# Side-chain changes in a minibinder against a Traorella GNAT family N-acetyltransferase

The site on this GNAT family N-acetyltransferase from Traorella sets exposed aromatic and aliphatic side chains among lysines and arginines. A binder has to cover the nonpolar surface while leaving the charged groups in water or paired with suitable partners. The structures and binding changes described here are all predictions of a computational model, not experimental observations.

Target sequence: MEKRILLRNMRKEDTQDLFEIFSDPQSTKYWLGRCDTMDELKRMLKVEYFSYLKRGLSPPKVIVLDKRVIGVINFNEAFDGIGRIGFILNRLYEHHGYMKEALEMFMREGFEKLGYHRIEALVFHDNEKSARTLKSVGFSYEGTMRSYLRYQGRLIDIDLFSRLRREYDEERIVG

Starting binder, 70 residues: MRELTERGKRYIRIIRNQIEYIRKNMPELLDIVEGIEFLIDLYEEDPSDYSEEDLEEIIRYLRRLIRENE

The two are predicted to dock like this:
């Protein structure tokens, strides 16, 4: 199976493609923040990268299709061998399986390179697209944390998904 | 329009030297230093969102990284 995308570290030249993602209300529908200007985007990137550095997290990766950055994927929290994954895709590139491919590649990063024994994801309860994508790469639904997050004047239910290293290893042996 | 201080310029030079040292001697850490280089490139373009203390923290992080991987 040929891979259509690659994952790599961000470069300064990616900021226009990243702005297309983070300034779009539909792409950021389930994202905690939107950038209305390039200056806001650059500020967000500086703050987020520095925060990840201080917490000992790996730098975020960009998802690249044919030289265009179409998404971002990262571990936004980690402790005691557990990584929490976050991801966003440009809505213009939805429905082609690109995020599924990116997640499969990133599971290898988390389990094999970073040595996590568990990878988890927090998803807005009504975010059915992300839930289906996570299930398609082997994540299991664990439950709904009720009124977990306050966002834009509302209390939001959050679904917890996870995938375990031993499940990942078993699939590689069978597959 | 905000510009880098002389201390900020000095700290960036230190960081870029640390990055170059890691590139030459510790290729397994290239992903990390690319991320830091991205941050420094953005900061040089527009320093309004970083303080000199942030740059000092990066210097300390890279010193620790080098020490732990020697």
């Amino acid at each position: 199976m040929e891979k259509r995308i690659l994952l790599r570290n961000m470069r300064k030249e990616d900021t226009q493609d990243l702005f297309e993602i983070f300034s779009d209300p539909q792409s950021t529908k389930y994202w905690l923040g939107r950038c209305d200007t390039m200056d806001e985007l650059k500020r967000m990137l500086k703050v987020e990268y520095f925060s990840y550095l201080k917490r000992g997290l790996s730098p975020p990766k960009v998802i690249v299709l044919d030289k265009r950055v179409i998404g971002v994927i990262n571990f936004n929290e980690a402790f005691d061998g557990i990584g929490r994954i976050g991801f966003i895709l440009n809505r213009l590139y939805e429905h082609h399986g690109y995020m599924k491919e990116a997640l499969e590649m990133f599971m290898r990063e988390g389990f094999e390179k970073l040595g996590y024994h568990r990878i988890e994801a927090l998803v807005f309860h009504d975010n059915e697209k992300s839930a289906r994508t996570l299930k398609s790469v082997g994540f299991s639904y664990e439950g709904t944390m009720r009124s977990y997050l306050r966002y834009q004047g509302r209390l939001i239910d959050i679904d917890l998904f996870s995938r375990l290293r031993r499940e990942y290893d078993e699939e590689r042996i069978v597959g | 329009m905000r510009e880098l201080t002389e201390r900020g310029k000095r700290y960036i030079r230190i960081i870029r030297n640390q990055i170059e040292y890691i590139r030459k001697n510790m290729p397994e850490l290239l992903d990390i230093v690319e991320g830091i280089e991205f941050l420094i490139d953005l900061y040089e373009e527009d320093p309004s969102d970083y303080s000199e203390e942030d740059l000092e923290e990066i210097i300390r992080y890279l010193r620790r990284l080098i020490r732990e991987n020697e």

The binder meets the target through its second and third helices and the loop between them. Each step applies one or more changes to the running best, initially the starting binder, and is compared with it.

## Leu42 to Gln

Binder Leu42, in the second helix, packs against target Lys46. Replacing it with Gln is predicted to impair binding, and the running best stands. The variant cannot be placed reliably, so its contacts are unknown. Lysine has a hydrocarbon stem beneath its charge, and a polar amide probably covers that stem less favorably than leucine does.

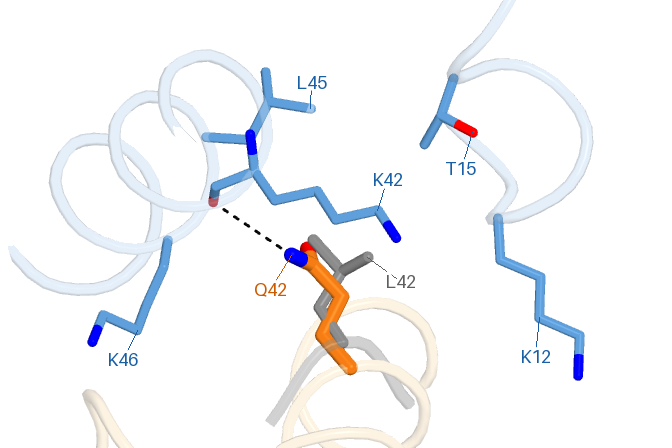
Leu42 to Gln near target Lys12, Thr15, Lys42, Leu45 and Lys46, with the old side chain in gray, the new one in orange and target residues in blue. The close-ups each come from a single predicted structure, whose polar contacts are dashed; only those that persist from model to model count as bonds in the text.

## Leu42 to Met

The same leucine, resting on target Lys46, now becomes Met. Predicted binding is essentially unchanged, and Leu42 is retained. Methionine keeps the Lys46 contact and also reaches target Lys12, Thr15 and Lys42. A flexible nonpolar chain seems an adequate substitute, although touching more residues brings no evident advantage.

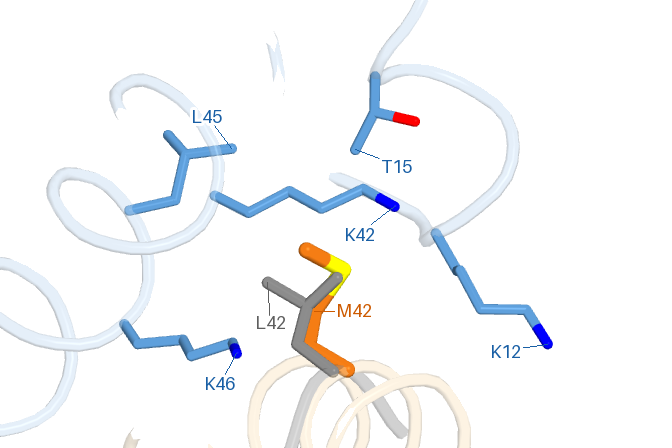
Leu42 to Met, with target Lys12, Thr15, Lys42, Leu45 and Lys46.

## Asp31 to Gln and Asp46 to Gln

Two binder aspartates become Gln together. Asp31, in the second helix, hydrogen bonds to target Asn9 and forms salt bridges with Lys61 and Lys113. Asp46, in the following loop, makes a backbone hydrogen bond to target Lys46 and lies near the like-charged Asp39.

The variant is predicted to bind worse and is set aside. It has no dependable pose. Losing the salt bridges of Asp31 could outweigh any relief of repulsion at position 46, but the two changes cannot be judged separately.

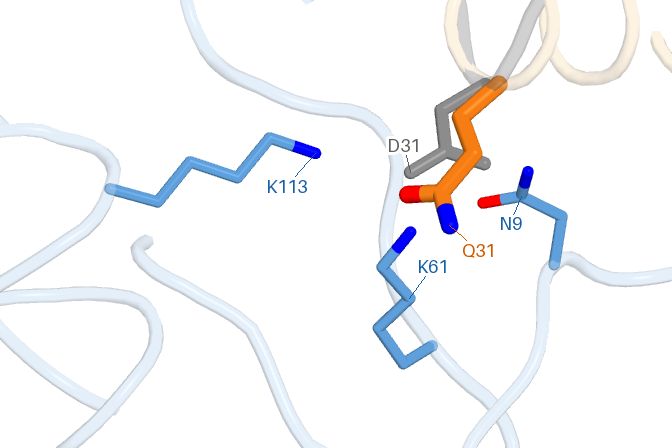
Asp31 to Gln, with the variant laid onto the earlier design's pose beside target Asn9, Lys61 and Lys113.

## Leu42 to Gly

Changing binder Leu42 to Gly removes the side chain that lies against target Lys46. This is expected to reduce affinity, so leucine stays. No trustworthy pose emerges. Glycine offers no packing surface and tends to destabilize helices. Taken with Gln and Met, it suggests that the position needs a sizeable nonpolar side chain.

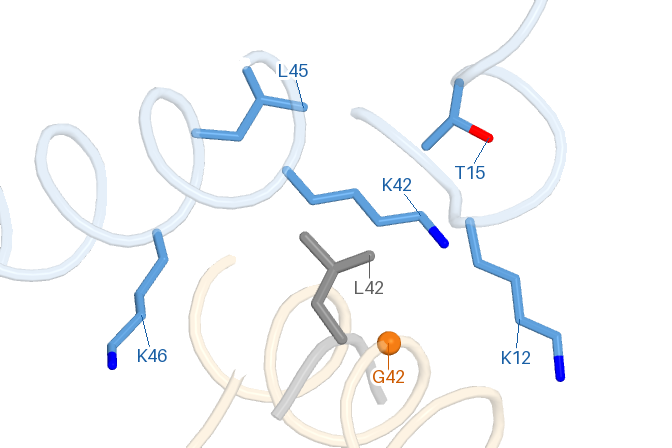
Leu42 to Gly, with target Lys12, Thr15, Lys42, Leu45 and Lys46.

## Glu3 to Lys

Binder Glu3, in the N-terminal loop, has no persistent contact with the target, and changing it to Lys reverses its charge. The result is a predicted gain, and this variant becomes the running best.

Lys3 makes no lasting contact either. Elsewhere, binder Asp31 gains packing on target Asn9 and a hydrogen bond to its backbone, but loses the salt bridge to Lys113. Binder Glu34 leaves Asn9 and pairs with target Arg11. These shifts do not clearly explain the gain, which may be indirect.

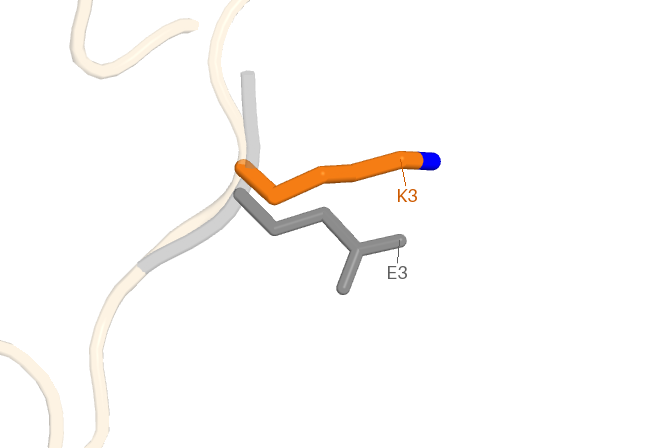
Glu3 to Lys, with the old binder laid onto the new pose and no target residue close enough to be drawn.

## Tyr43 to Trp and Asp54 to Lys

Here binder Tyr43 becomes Trp and binder Asp54 becomes Lys. In the running best, both touch target Phe50, from the second and third helices respectively, and Asp54 also forms a salt bridge with target Lys54. Together the changes are predicted to boost binding, and both are carried forward.

Trp43 packs on target Lys46 as well as Phe50, while binder Lys54 keeps the Phe50 contact without the salt bridge. Binder Asp31 regains target Lys113 and comes near the like-charged Glu109, giving up its recently acquired contacts with Asn9. Binder Glu34 returns from Arg11 to Asn9. The larger indole and the lysine stem may cover the nonpolar surface better, but neither change can be credited alone.

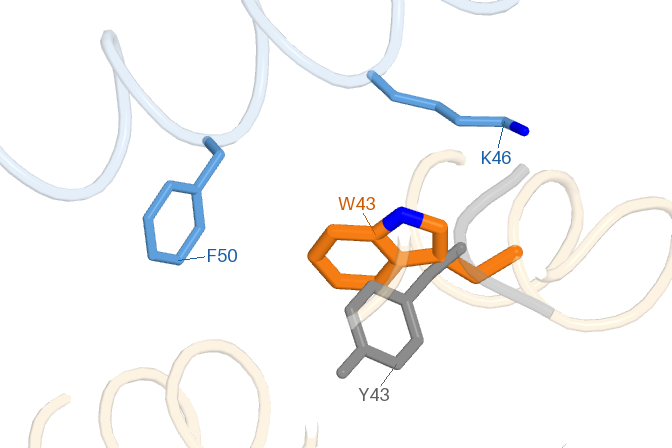
Tyr43 to Trp, with target Lys46 and Phe50.

## Phe38 to His

Binder Phe38, in the second helix, sits against target Met10, Arg11, Lys12, Leu45 and Tyr49. Substituting His brings a large predicted loss, and the change is dropped. Histidine still touches Met10, Arg11 and Tyr49 but no longer reaches Lys12 or Leu45. Its polar ring is probably costly to shield from water among these nonpolar groups and side-chain stems.

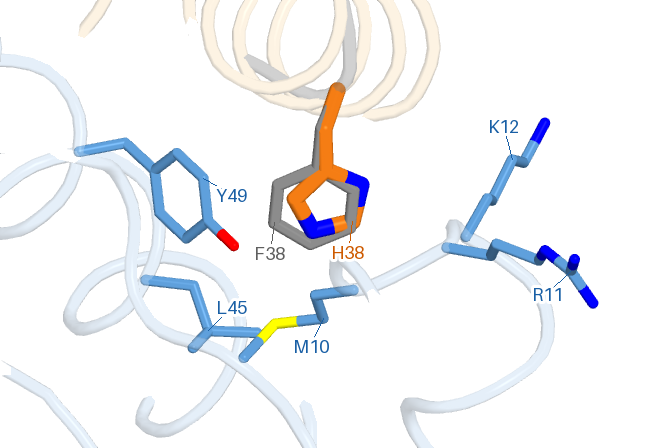
Phe38 to His, with target Met10, Arg11, Lys12, Leu45 and Tyr49.

## Leu30 to Ile

Leu30, in the binder's second helix, makes no sustained contact with the target. Changing it to its isomer Ile is expected to enhance affinity, and Ile30 joins the running best. The new side chain only grazes target Asn9, which hardly accounts for the gain. Its different branching might adjust the helix beside binder Asp31.

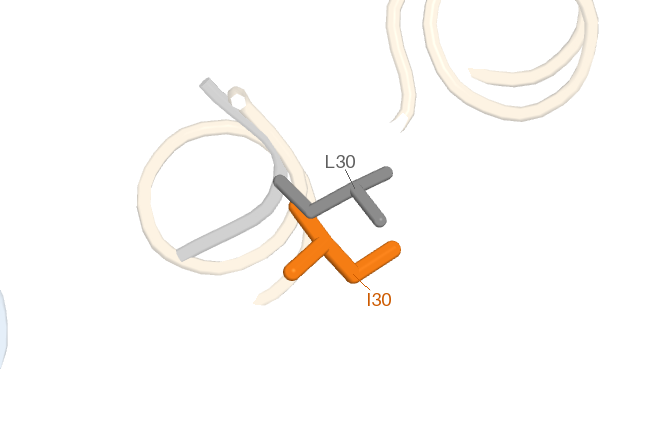
Leu30 to Ile, with no target residue near enough to be drawn.

## Ile58 to Ala

From the third helix, binder Ile58 packs on target Phe50 and Leu53 in the running best. With Ala in its place, the design is predicted to bind far worse, so isoleucine is kept. Alanine still touches Phe50 but falls short of Leu53. The methyl group likely leaves a gap over this hydrophobic patch.

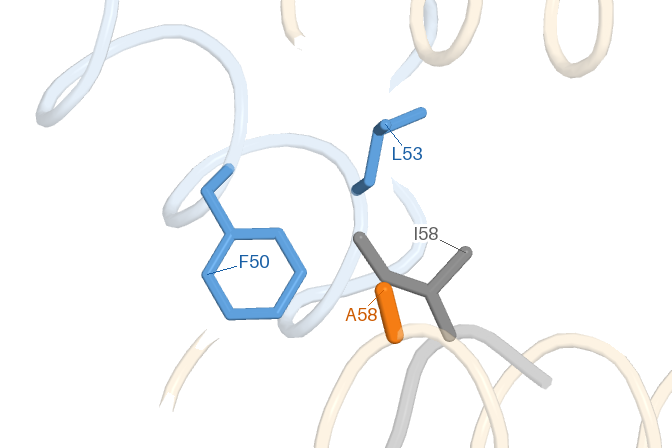
Ile58 to Ala, with target Phe50 and Leu53.

## Asn17 to Gly

Binder Asn17 lies in the first helix and does not engage the target. Replacing it with Gly leaves predicted binding about level, and the running best is unaltered. Gly17 is equally uninvolved, and any cost to the helix is not apparent in the outcome.

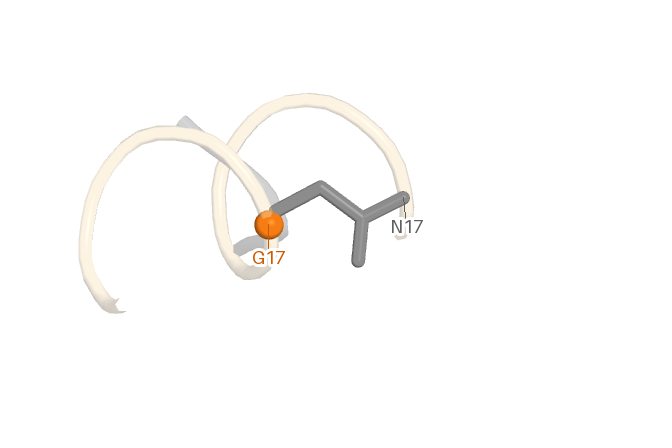
Asn17 to Gly, with no target residue within drawing range.

## Arg63 to Lys

Arg63 belongs to the binder's third helix but has no regular partner on the target. Exchanging it for Lys makes little predicted difference, and arginine remains. Lysine also finds no partner, and it preserves the charge, which plausibly explains the tolerance.

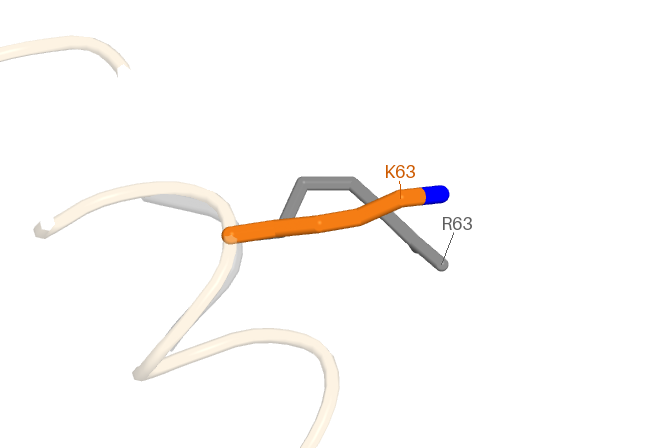
Arg63 to Lys, with no target residue close enough to show.

## Arg2 to Val

Binder Arg2, in the N-terminal loop and without a stable target contact, becomes Val. No appreciable change in affinity is predicted, and the variant is not adopted. Valine stays off the interface too. Altering the charge of this loop therefore does not always shift the prediction as it does at position 3.

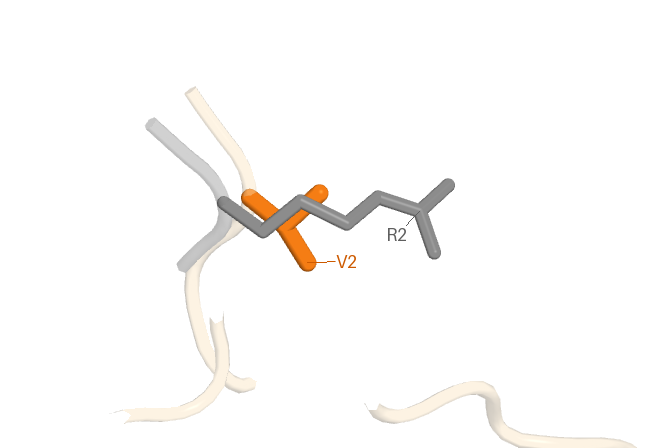
Arg2 to Val, with no target residue near enough to appear.

## Ile36 to Val

Binder Ile36, in the second helix, rests on target Leu53. Shortened to Val, it gives a design predicted to bind about as well, and Ile36 stays. Valine maintains the Leu53 contact, while binder Asp31 picks up packing against target Pro59. The smaller branched side chain apparently suffices here.

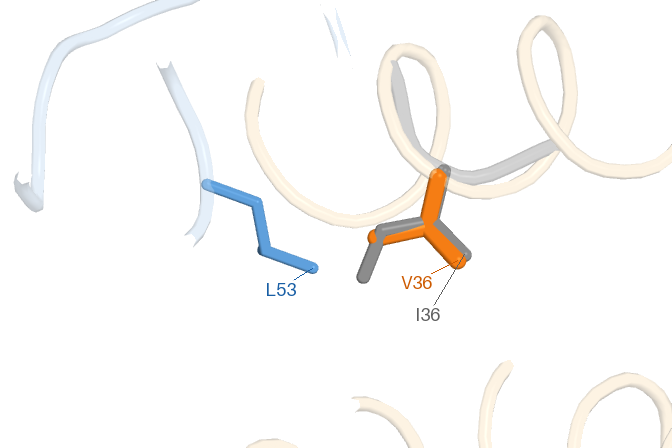
Ile36 to Val, with target Leu53.

## Phe38 to Ile

Binder Phe38, packed against target Met10, Arg11, Lys12, Leu45 and Tyr49, now becomes Ile. The predicted effect on binding is negligible, and phenylalanine is retained. Isoleucine keeps these partners except Leu45, while binder Asp41 and Leu42 lose their packing on target Lys12. Set against the histidine result, this suggests that nonpolar character matters more than an aromatic ring.

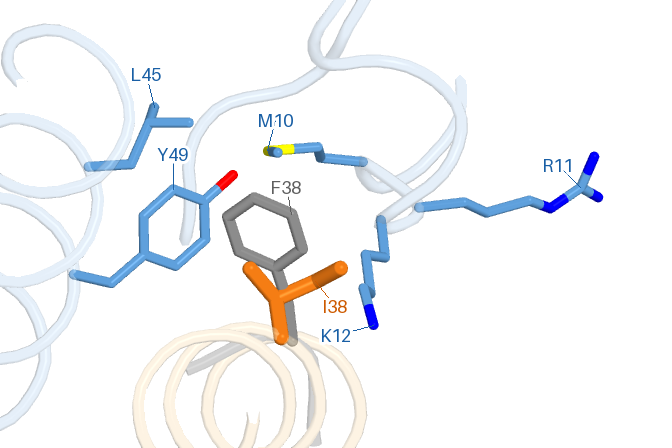
Phe38 to Ile, with target Met10, Arg11, Lys12, Leu45 and Tyr49.

## Asp49 to Glu

Binder Asp49, in the loop between the contacting helices, packs on target Arg43. Lengthening it to Glu is predicted to be neutral for binding, so the running best holds. Glutamate touches target Val47 as well as Arg43. With the charge conserved, the extra reach seems to add little.

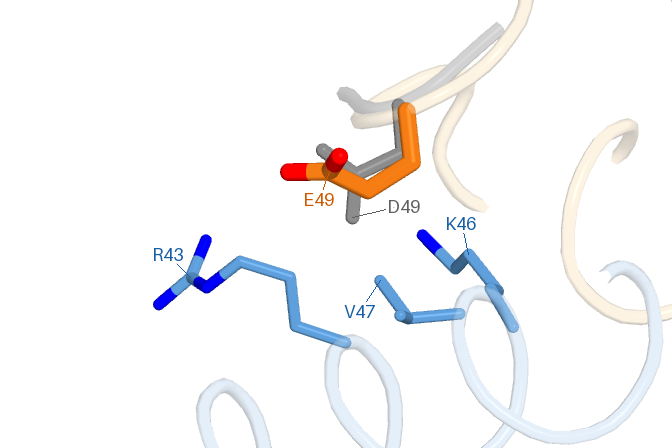
Asp49 to Glu, with target Arg43, Lys46 and Val47.

## Ile12 to Val and Arg63 to Lys

Binder Ile12, in the first helix, becomes Val, and Arg63, in the third, becomes Lys. Neither original residue holds a contact with the target. Expected affinity is much the same, and the pair is not carried forward. Both replacements are conservative and remain outside the interface, which probably accounts for the result.

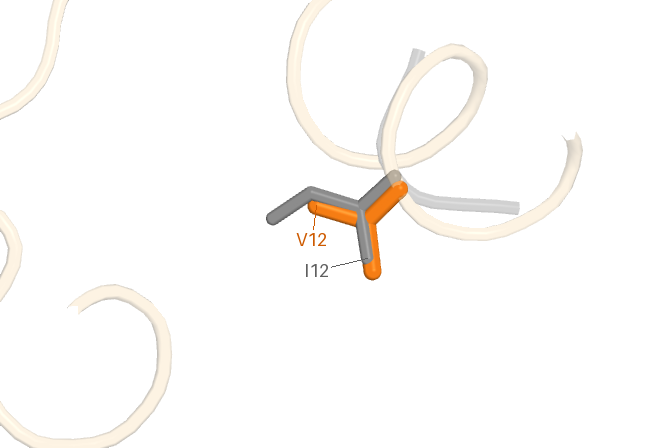
Ile12 to Val, with no target residue close enough to be drawn.

## The resulting design

The best design overall carries Glu3 to Lys, Leu30 to Ile, Tyr43 to Trp and Asp54 to Lys. It is predicted to bind far better than the starting binder, and its interface is modelled with confidence.

Final binder: MRKLTERGKRYIRIIRNQIEYIRKNMPELIDIVEGIEFLIDLWEEDPSDYSEEKLEEIIRYLRRLIRENE

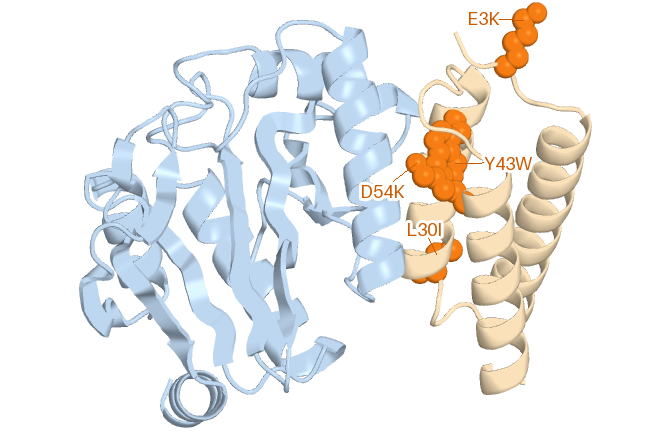
The whole final complex, with the target in pale blue, the binder in pale orange and side chains that differ from the start as orange spheres.

## What the predictions favor at this site

The predictions favor continuous nonpolar cover of the target's helical face. Binder position 58 calls for enough bulk to span target Phe50 and Leu53, as Ile provides. Position 38, against target Met10, Arg11, Lys12 and Tyr49, accepts Phe or Ile. Position 42 accepts Leu or Met against target Lys46, and position 36 accepts Ile or Val against Leu53. Binder Leu39 and Tyr61 complete this surface but were not varied. Trp43 and Lys54 are favored as a pair around target Phe50.

At the margins, binder acids meet target lysines: Asp31 with Lys61 and Lys113, Glu45 with Lys42, Asp46 with Lys46, and Glu57 with Lys54. Of these, only Asp31 and Asp46 were changed, and only jointly. Binder Lys3 and Ile30 are also favored, for reasons the contacts leave unclear.

The predictions argue against polar replacements in the packed surface, such as His38 or Gln42, against truncations such as Gly42 or Ala58, and against neutralizing Asp31 and Asp46 together.